Substitutions in a minibinder against an SRPBCC domain-containing protein

A tryptophan, the largest side chain in the site, sits on one of the target's strands close to a tyrosine. The target is an SRPBCC domain-containing protein from Rhodobacterales, and the site also takes in neighbouring strands, a helix and a loop bearing a methionine and a phenylalanine. The binder is a helical minibinder of 66 residues. Every structure and binding effect described here is inferred by computation, and none is measured.

Target sequence: MIEVSNKRMSRHFTVVVRREFPMSVEKIFSAWTNPEIRRSVLAHGRYKNGVKEVDVSEGGKERYEDRWKNRLYGTTTRRYILLRPARMIVAHSETSVEGDMFDQHFVRQELLLFKPKGEICEIVASTQCVSIEPTFVHAAEDSLKLVFDIFADKL

Starting binder sequence: MRASRRFARGLRIVRRYLKKKGKSIKTVDPEEFERTLKELGPKVPEETKRALFVFYIFFPSYFEKV

In the starting model, the binder's first helix lies against the target's helix, and its second meets target W68, Y73 and M101. Its third helix presents a run of hydrophobic side chains to the strands and helix of the site. All substitutions are in the binder, and each variant is made from and compared with the parent sequence, meaning the best design up to that point.

Variant 1. With E34K+R50N+F53I, the binder's predicted hold on the target is looser than that of the parent sequence. In the parent, binder E34 on the second helix forms a salt bridge with target R71 and a hydrogen bond to the backbone of D100. Binder R50 and F53, on the third helix, rest against target F102, and F53 also meets Y73. The variant reverses a charge and shrinks both third-helix side chains, any of which could be costly. Its placement on the target is uncertain, so the new contacts are unknown and no one substitution can be blamed.

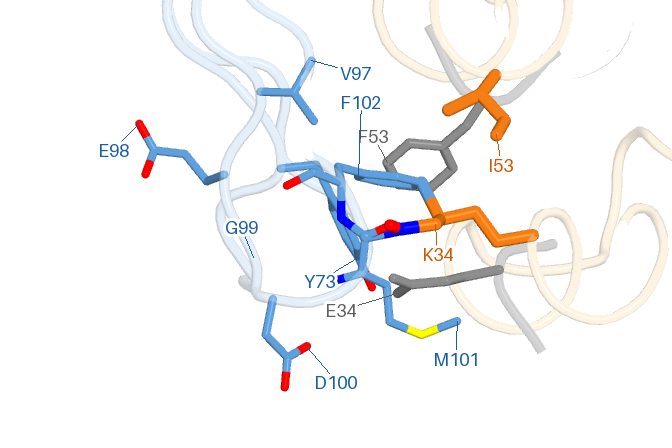
Binder substitutions E34K and F53I near target Y73, V97 and the stretch from E98 to F102, with old side chains in gray, new ones in orange and target residues in blue. Here and below, any dashes link polar atoms that lie close in one sampled model; the text follows the consensus of the predictions, so the two can differ.

Variant 2. Given E31Q+E34P+P60V, predicted binding drops. Binder E31 only grazes target Y73, and P60, in the fourth helix, only grazes target R46. E34P looks the most disruptive, since proline removes the carboxylate that engages target R71 and the D100 backbone and also tends to break a helix. That remains an inference, because the substitutions come together and the variant has no reliable docked model.

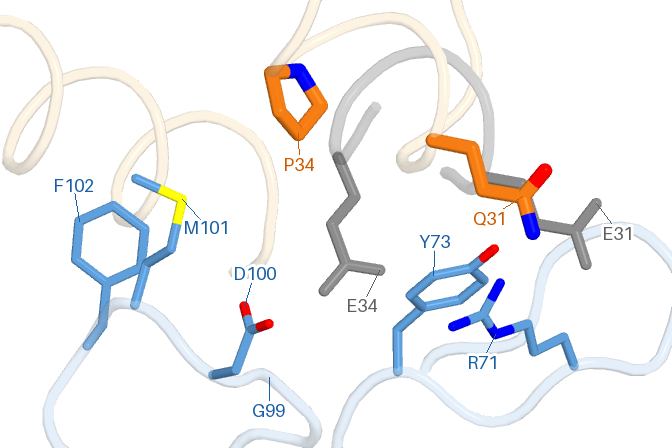
Binder E34P and E31Q with target R71, Y73 and G99 to F102.

Variant 3. The complex with the F53W binder is predicted to be about as tight as with the parent sequence. Binder F53 lies against target Y73 and F102, and tryptophan would keep an aromatic face between those rings. The extra bulk brings no apparent benefit, though the model is too uncertain to show where the larger ring goes.

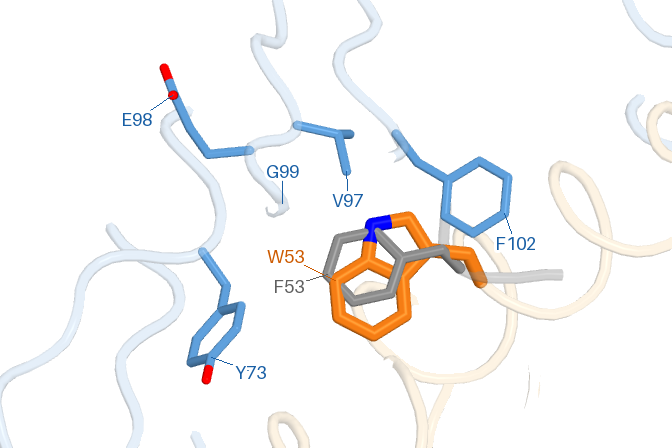
Binder F53W with target Y73, V97, E98, G99 and F102.

Variant 4. P30V gives a looser computed hold on the target. Binder P30, at the start of the second helix, nestles against target Y47, W68 and Y73. Proline suits the first turn of a helix, and its compact ring stacks well on aromatic faces. Valine is similar in size but lacks both features, which may explain the loss, although its own contacts cannot be established.

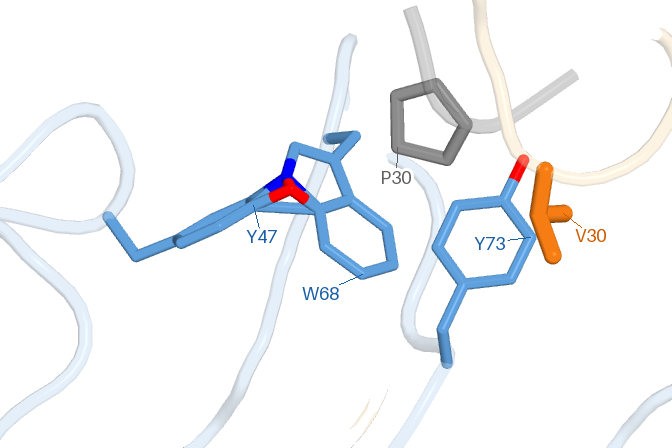
Binder P30V with target Y47, W68 and Y73.

Variant 5. Predicted binding stays level with I25V. Binder I25 lies in a loop and makes only glancing contact with target R46, so trimming a carbon from it probably gives up little. The variant has no dependable placement to confirm this.

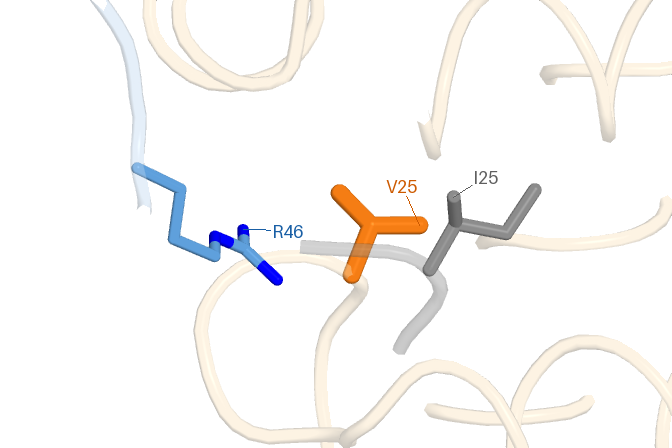
Binder I25V beside target R46.

Variant 6. The R2D complex is likely no different in strength from that of the parent sequence. Binder R2, in the first helix, hydrogen bonds to target H138 through its backbone, which aspartate could do as well. This may be why reversing the charge matters so little, but the variant's binding mode is unresolved.

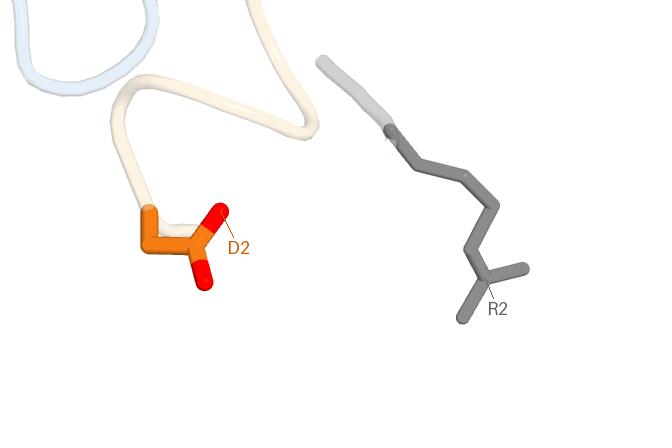
Binder R2D, laid onto the earlier design's pose, with no target residue close enough to be drawn.

Variant 7. Judged against the parent sequence, P30Y has a looser predicted hold. A tyrosine might seem a natural partner for target Y47, W68 and Y73, but it is much larger than the proline that touches them and leaves the backbone freer. No trustworthy arrangement emerges for the variant. Together with P30V, the result suggests that proline's particular shape matters more than hydrophobic surface.

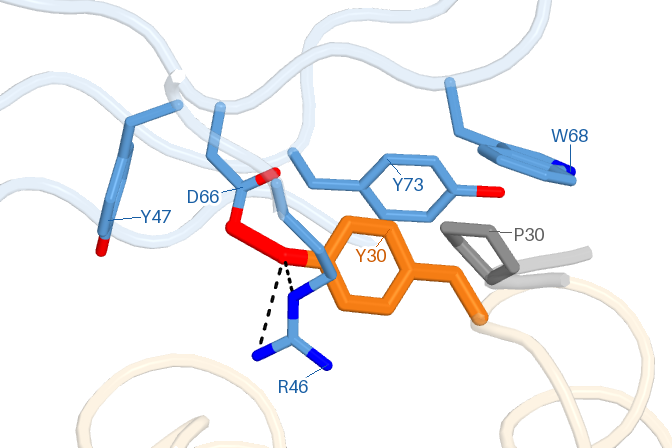
Binder P30Y with target R46, Y47, D66, W68 and Y73.

Variant 8. With E47Q+F55A+Y56F, computed binding stays level. All of these positions are on the binder's third helix. E47Q removes a negative charge close to target E133, F55A removes a ring lying on target T135, F136 and A139, and Y56F removes the hydroxyl from a residue that hydrogen bonds to target R46 and Y47. Relief of repulsion could offset lost contacts, or each change could be minor. The model of the variant is too doubtful to distinguish these.

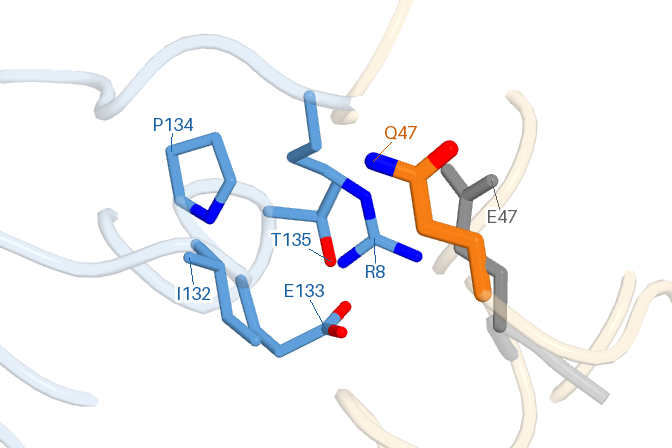
Binder E47Q with target R8 and I132 to T135.

Variant 9. The complex bearing F58Y is predicted to be far tighter, and this variant becomes the parent sequence. Binder F58, near the end of the third helix, lies on target D66, G74, T95 and V97. Y58 instead packs against T95, F106 and R108, hydrogen bonds to R108, and uses its backbone to bond to target Y47. The whole binder shifts as well. Binder A3 reaches target P134, and E34 trades its salt bridge with target R71 for contact with G99 and a hydrogen bond to the M101 backbone. Binder R2 leaves target H138, and P30 leaves target Y47. The gain may therefore owe as much to the new seating as to the added hydroxyl.

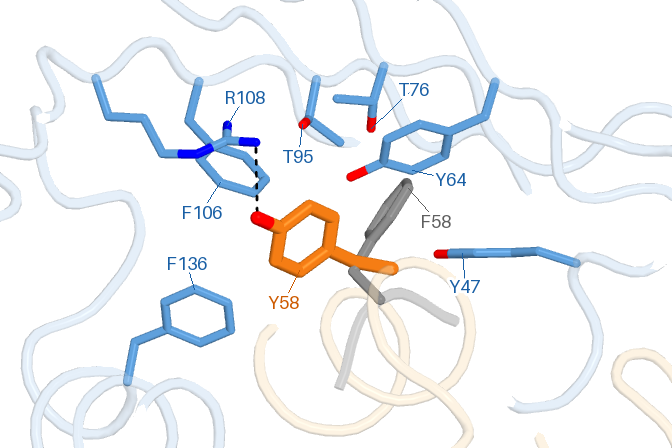
Binder F58Y with target Y47, T95, F106, R108 and F136.

Variant 10. Made on the new parent sequence, P30Y leaves the predicted hold far looser. Binder P30 now rests on target W68 and Y73, and the tyrosine variant again cannot be placed with confidence. Losing ground both before and after the shift suggests that the proline requirement is not peculiar to one seating.

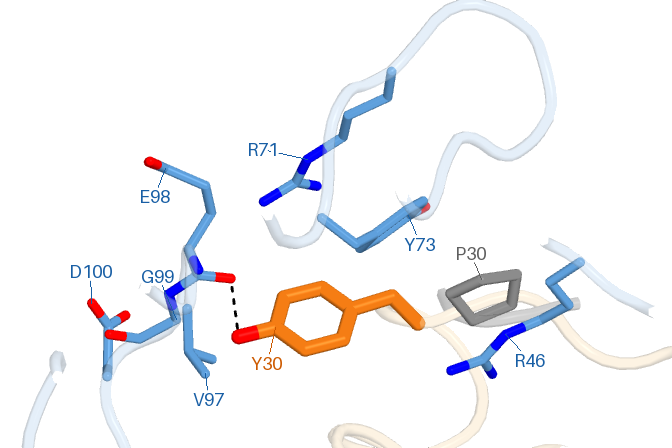
Binder P30Y with target R46, R71, Y73 and V97 to D100.

Variant 11. Given P30K, predicted binding drops steeply. Lysine can pair with aromatic rings, but here it puts a long, flexible, charged chain where a rigid ring meets target W68 and Y73. Loss of that compact fit is a plausible cause, though the variant yields no reliable contacts.

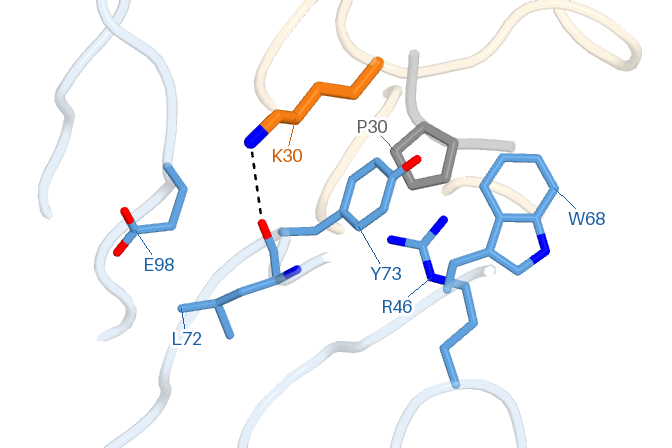
Binder P30K with target R46, W68, L72, Y73 and E98.

Variant 12. The Y58L complex is likely tighter, and the substitution is carried into the parent sequence. Leucine gives up the tyrosine's hydrogen bonds to target R108 and Y47, keeps contact with T95 and F106, and adds V97. Elsewhere, binder F7 loses target T135 and F59 loses L146. The hydrogen bonds of Y58 are thus dispensable in the prediction. Tyrosine and leucine both reach target F106, which the original phenylalanine does not, so a good fit against T95 and F106 may be what this position needs.

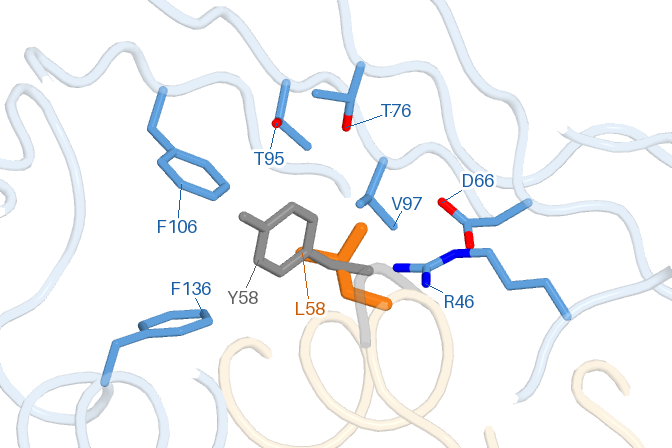
Binder Y58L with target T95, V97, F106 and F136.

Variant 13. With P30R+I57L+S61N, the modelled hold is far looser. Binder R30 still touches target W68 and Y73 and gains a salt bridge with D66, but comes close to the like charge of target R46. Binder L57 keeps target Y73 and V97 while losing D66, and N61 packs on target L146, which serine only brushes. The binder moves, forming salt bridges from E31 to target K69 and from E34 to R71, while its first helix loses several contacts with the target's helix. The added ion pairs do not compensate. The loss agrees with the other replacements of P30, but cannot be assigned to it alone.

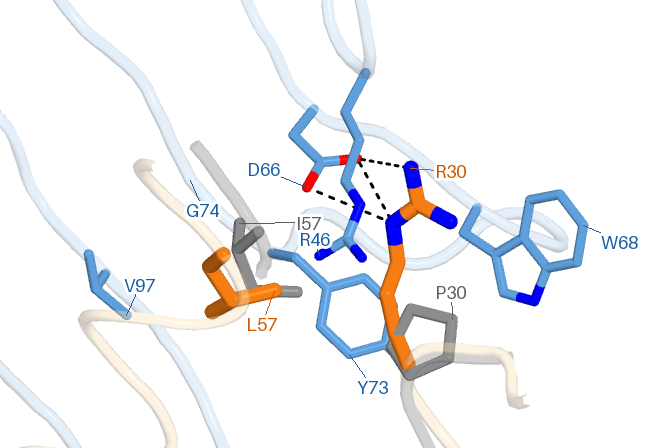
Binder P30R and I57L with target R46, D66, W68, Y73 and V97.

Variant 14. Predicted binding falls sharply with E34D. In the parent sequence, binder E34 lies along the target loop from G99 to F102 and hydrogen bonds to the backbone of D100, M101 and F102. Aspartate has the same charge but is a carbon shorter. It keeps the bonds to D100 and M101, loses the one to F102, and packs only on M101. Both acids sit near the negative charge of target D100, so the difference probably lies in how far the carboxylate reaches into the loop.

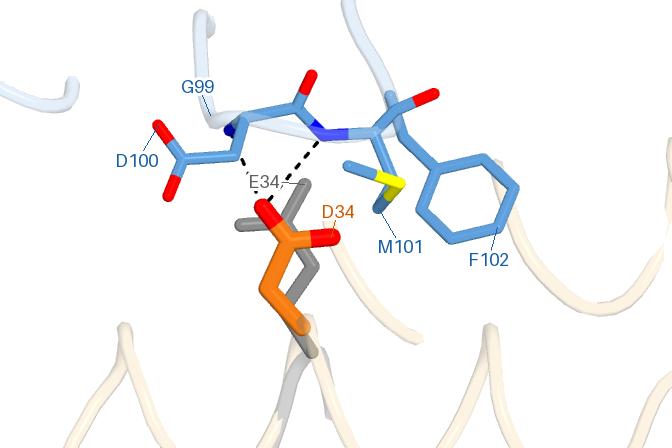
Binder E34D with the target loop of G99, D100, M101 and F102.

Variant 15. The complex bearing P30L is predicted to be far looser. Leucine touches target W68 and Y73 just as proline does. Elsewhere, binder F7 exchanges target A139 for T135, and F55 loses target S143. These modest changes do not explain so large a loss, and proline's restraint on the start of the helix may be the missing factor.

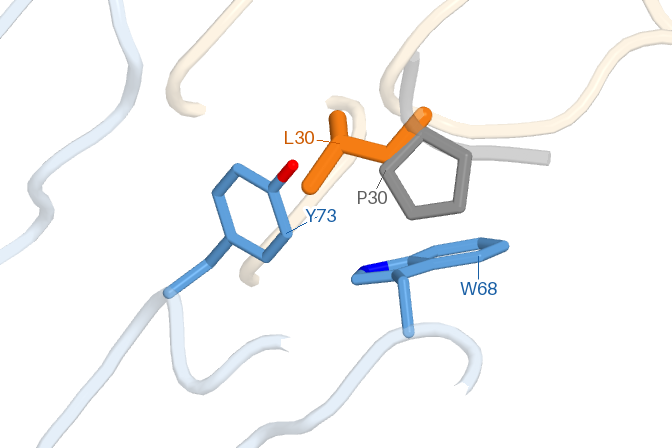
Binder P30L against target W68 and Y73.

Variant 16. E46R makes the predicted hold neither firmer nor looser. Binder position 46, on the third helix, only skims target F102 as either glutamate or arginine. Its indifference to charge reversal fits a place at the rim of the interface.

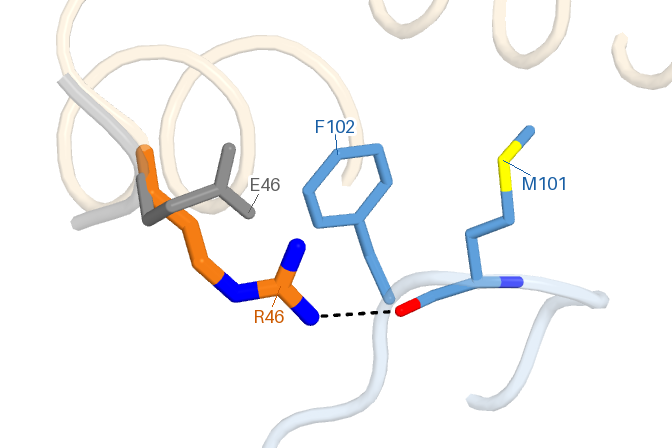
Binder E46R near target M101 and F102.

Variant 17. Given M1S+F55A+Y56F, computed binding rises, and all of these substitutions enter the parent sequence. Binder positions 1 and 56 have no persistent target contact before or after the change. F55 lies on target A139 and S143, whereas A55 touches F136. Binder F59 gains target F136 and A139, and F7 regains T135. The smaller side chain may let F59 settle against the target's helix, but no variant isolates F55A. The same F55A+Y56F pair is neutral in variant 8, alongside E47Q and before the binder shifts, so any benefit seems to depend on context.

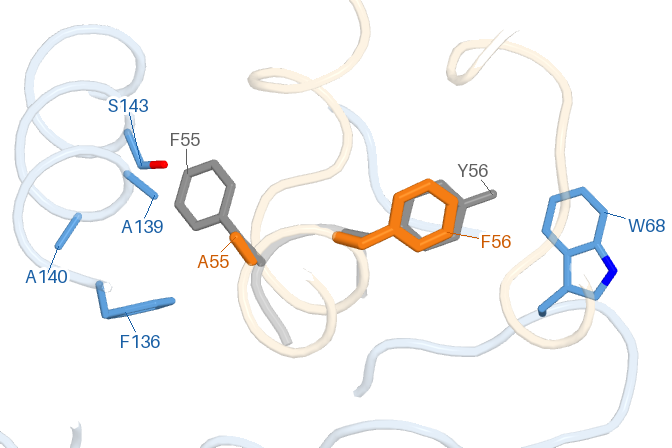
Binder F55A and Y56F with target W68, F136, A139, A140 and S143.

Variant 18. The E31M complex is expected to be about as tight as that of the parent sequence, which is retained. Binder E31 lightly touches target R71 and Y73, and methionine merely brushes Y73. Neither side chain appears to engage the target enough to matter.

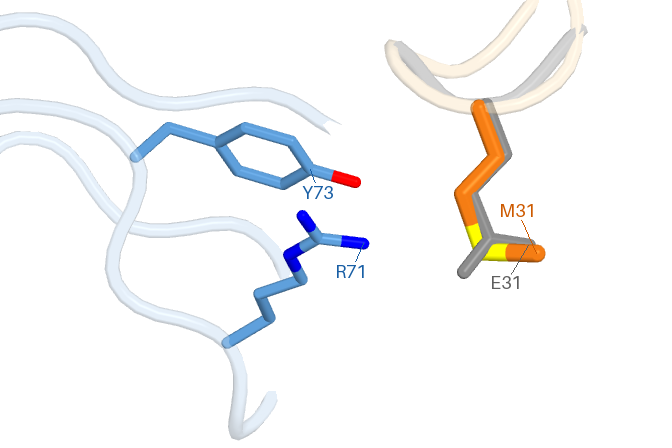
Binder E31M near target R71 and Y73.

The best design is variant 17, which differs from the start by M1S+F55A+Y56F+F58L. It is predicted to bind far better than the starting binder, and its interface is modelled with confidence.

Final binder sequence: SRASRRFARGLRIVRRYLKKKGKSIKTVDPEEFERTLKELGPKVPEETKRALFVAFILFPSYFEKV

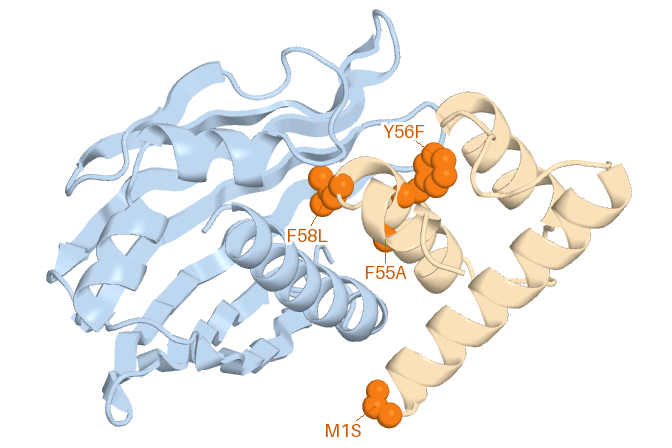
The final complex, with the target in pale blue, the binder in pale orange and the side chains that differ from the start as orange spheres.

The predictions favor a binder that lays a hydrophobic helix face across the target's strands. Binder position 58 does best as leucine against target T95, V97 and F106, supported by F53, V54 and I57, which all meet V97. Against the target's helix, the favored arrangement has a small residue at binder position 55 beside an aromatic F59 on target F136, A139 and S143, though that evidence comes from combined substitutions. On the second helix, the predictions favor proline at position 30 against target W68 and Y73, and a full-length glutamate at 34 to bond with the backbone of D100 to F102. They argue against replacing that proline, shortening that glutamate, or pursuing extra salt bridges at the expense of fit. Binder positions 2, 25, 31 and 46 tolerate the substitutions tried but show no predicted gain from them.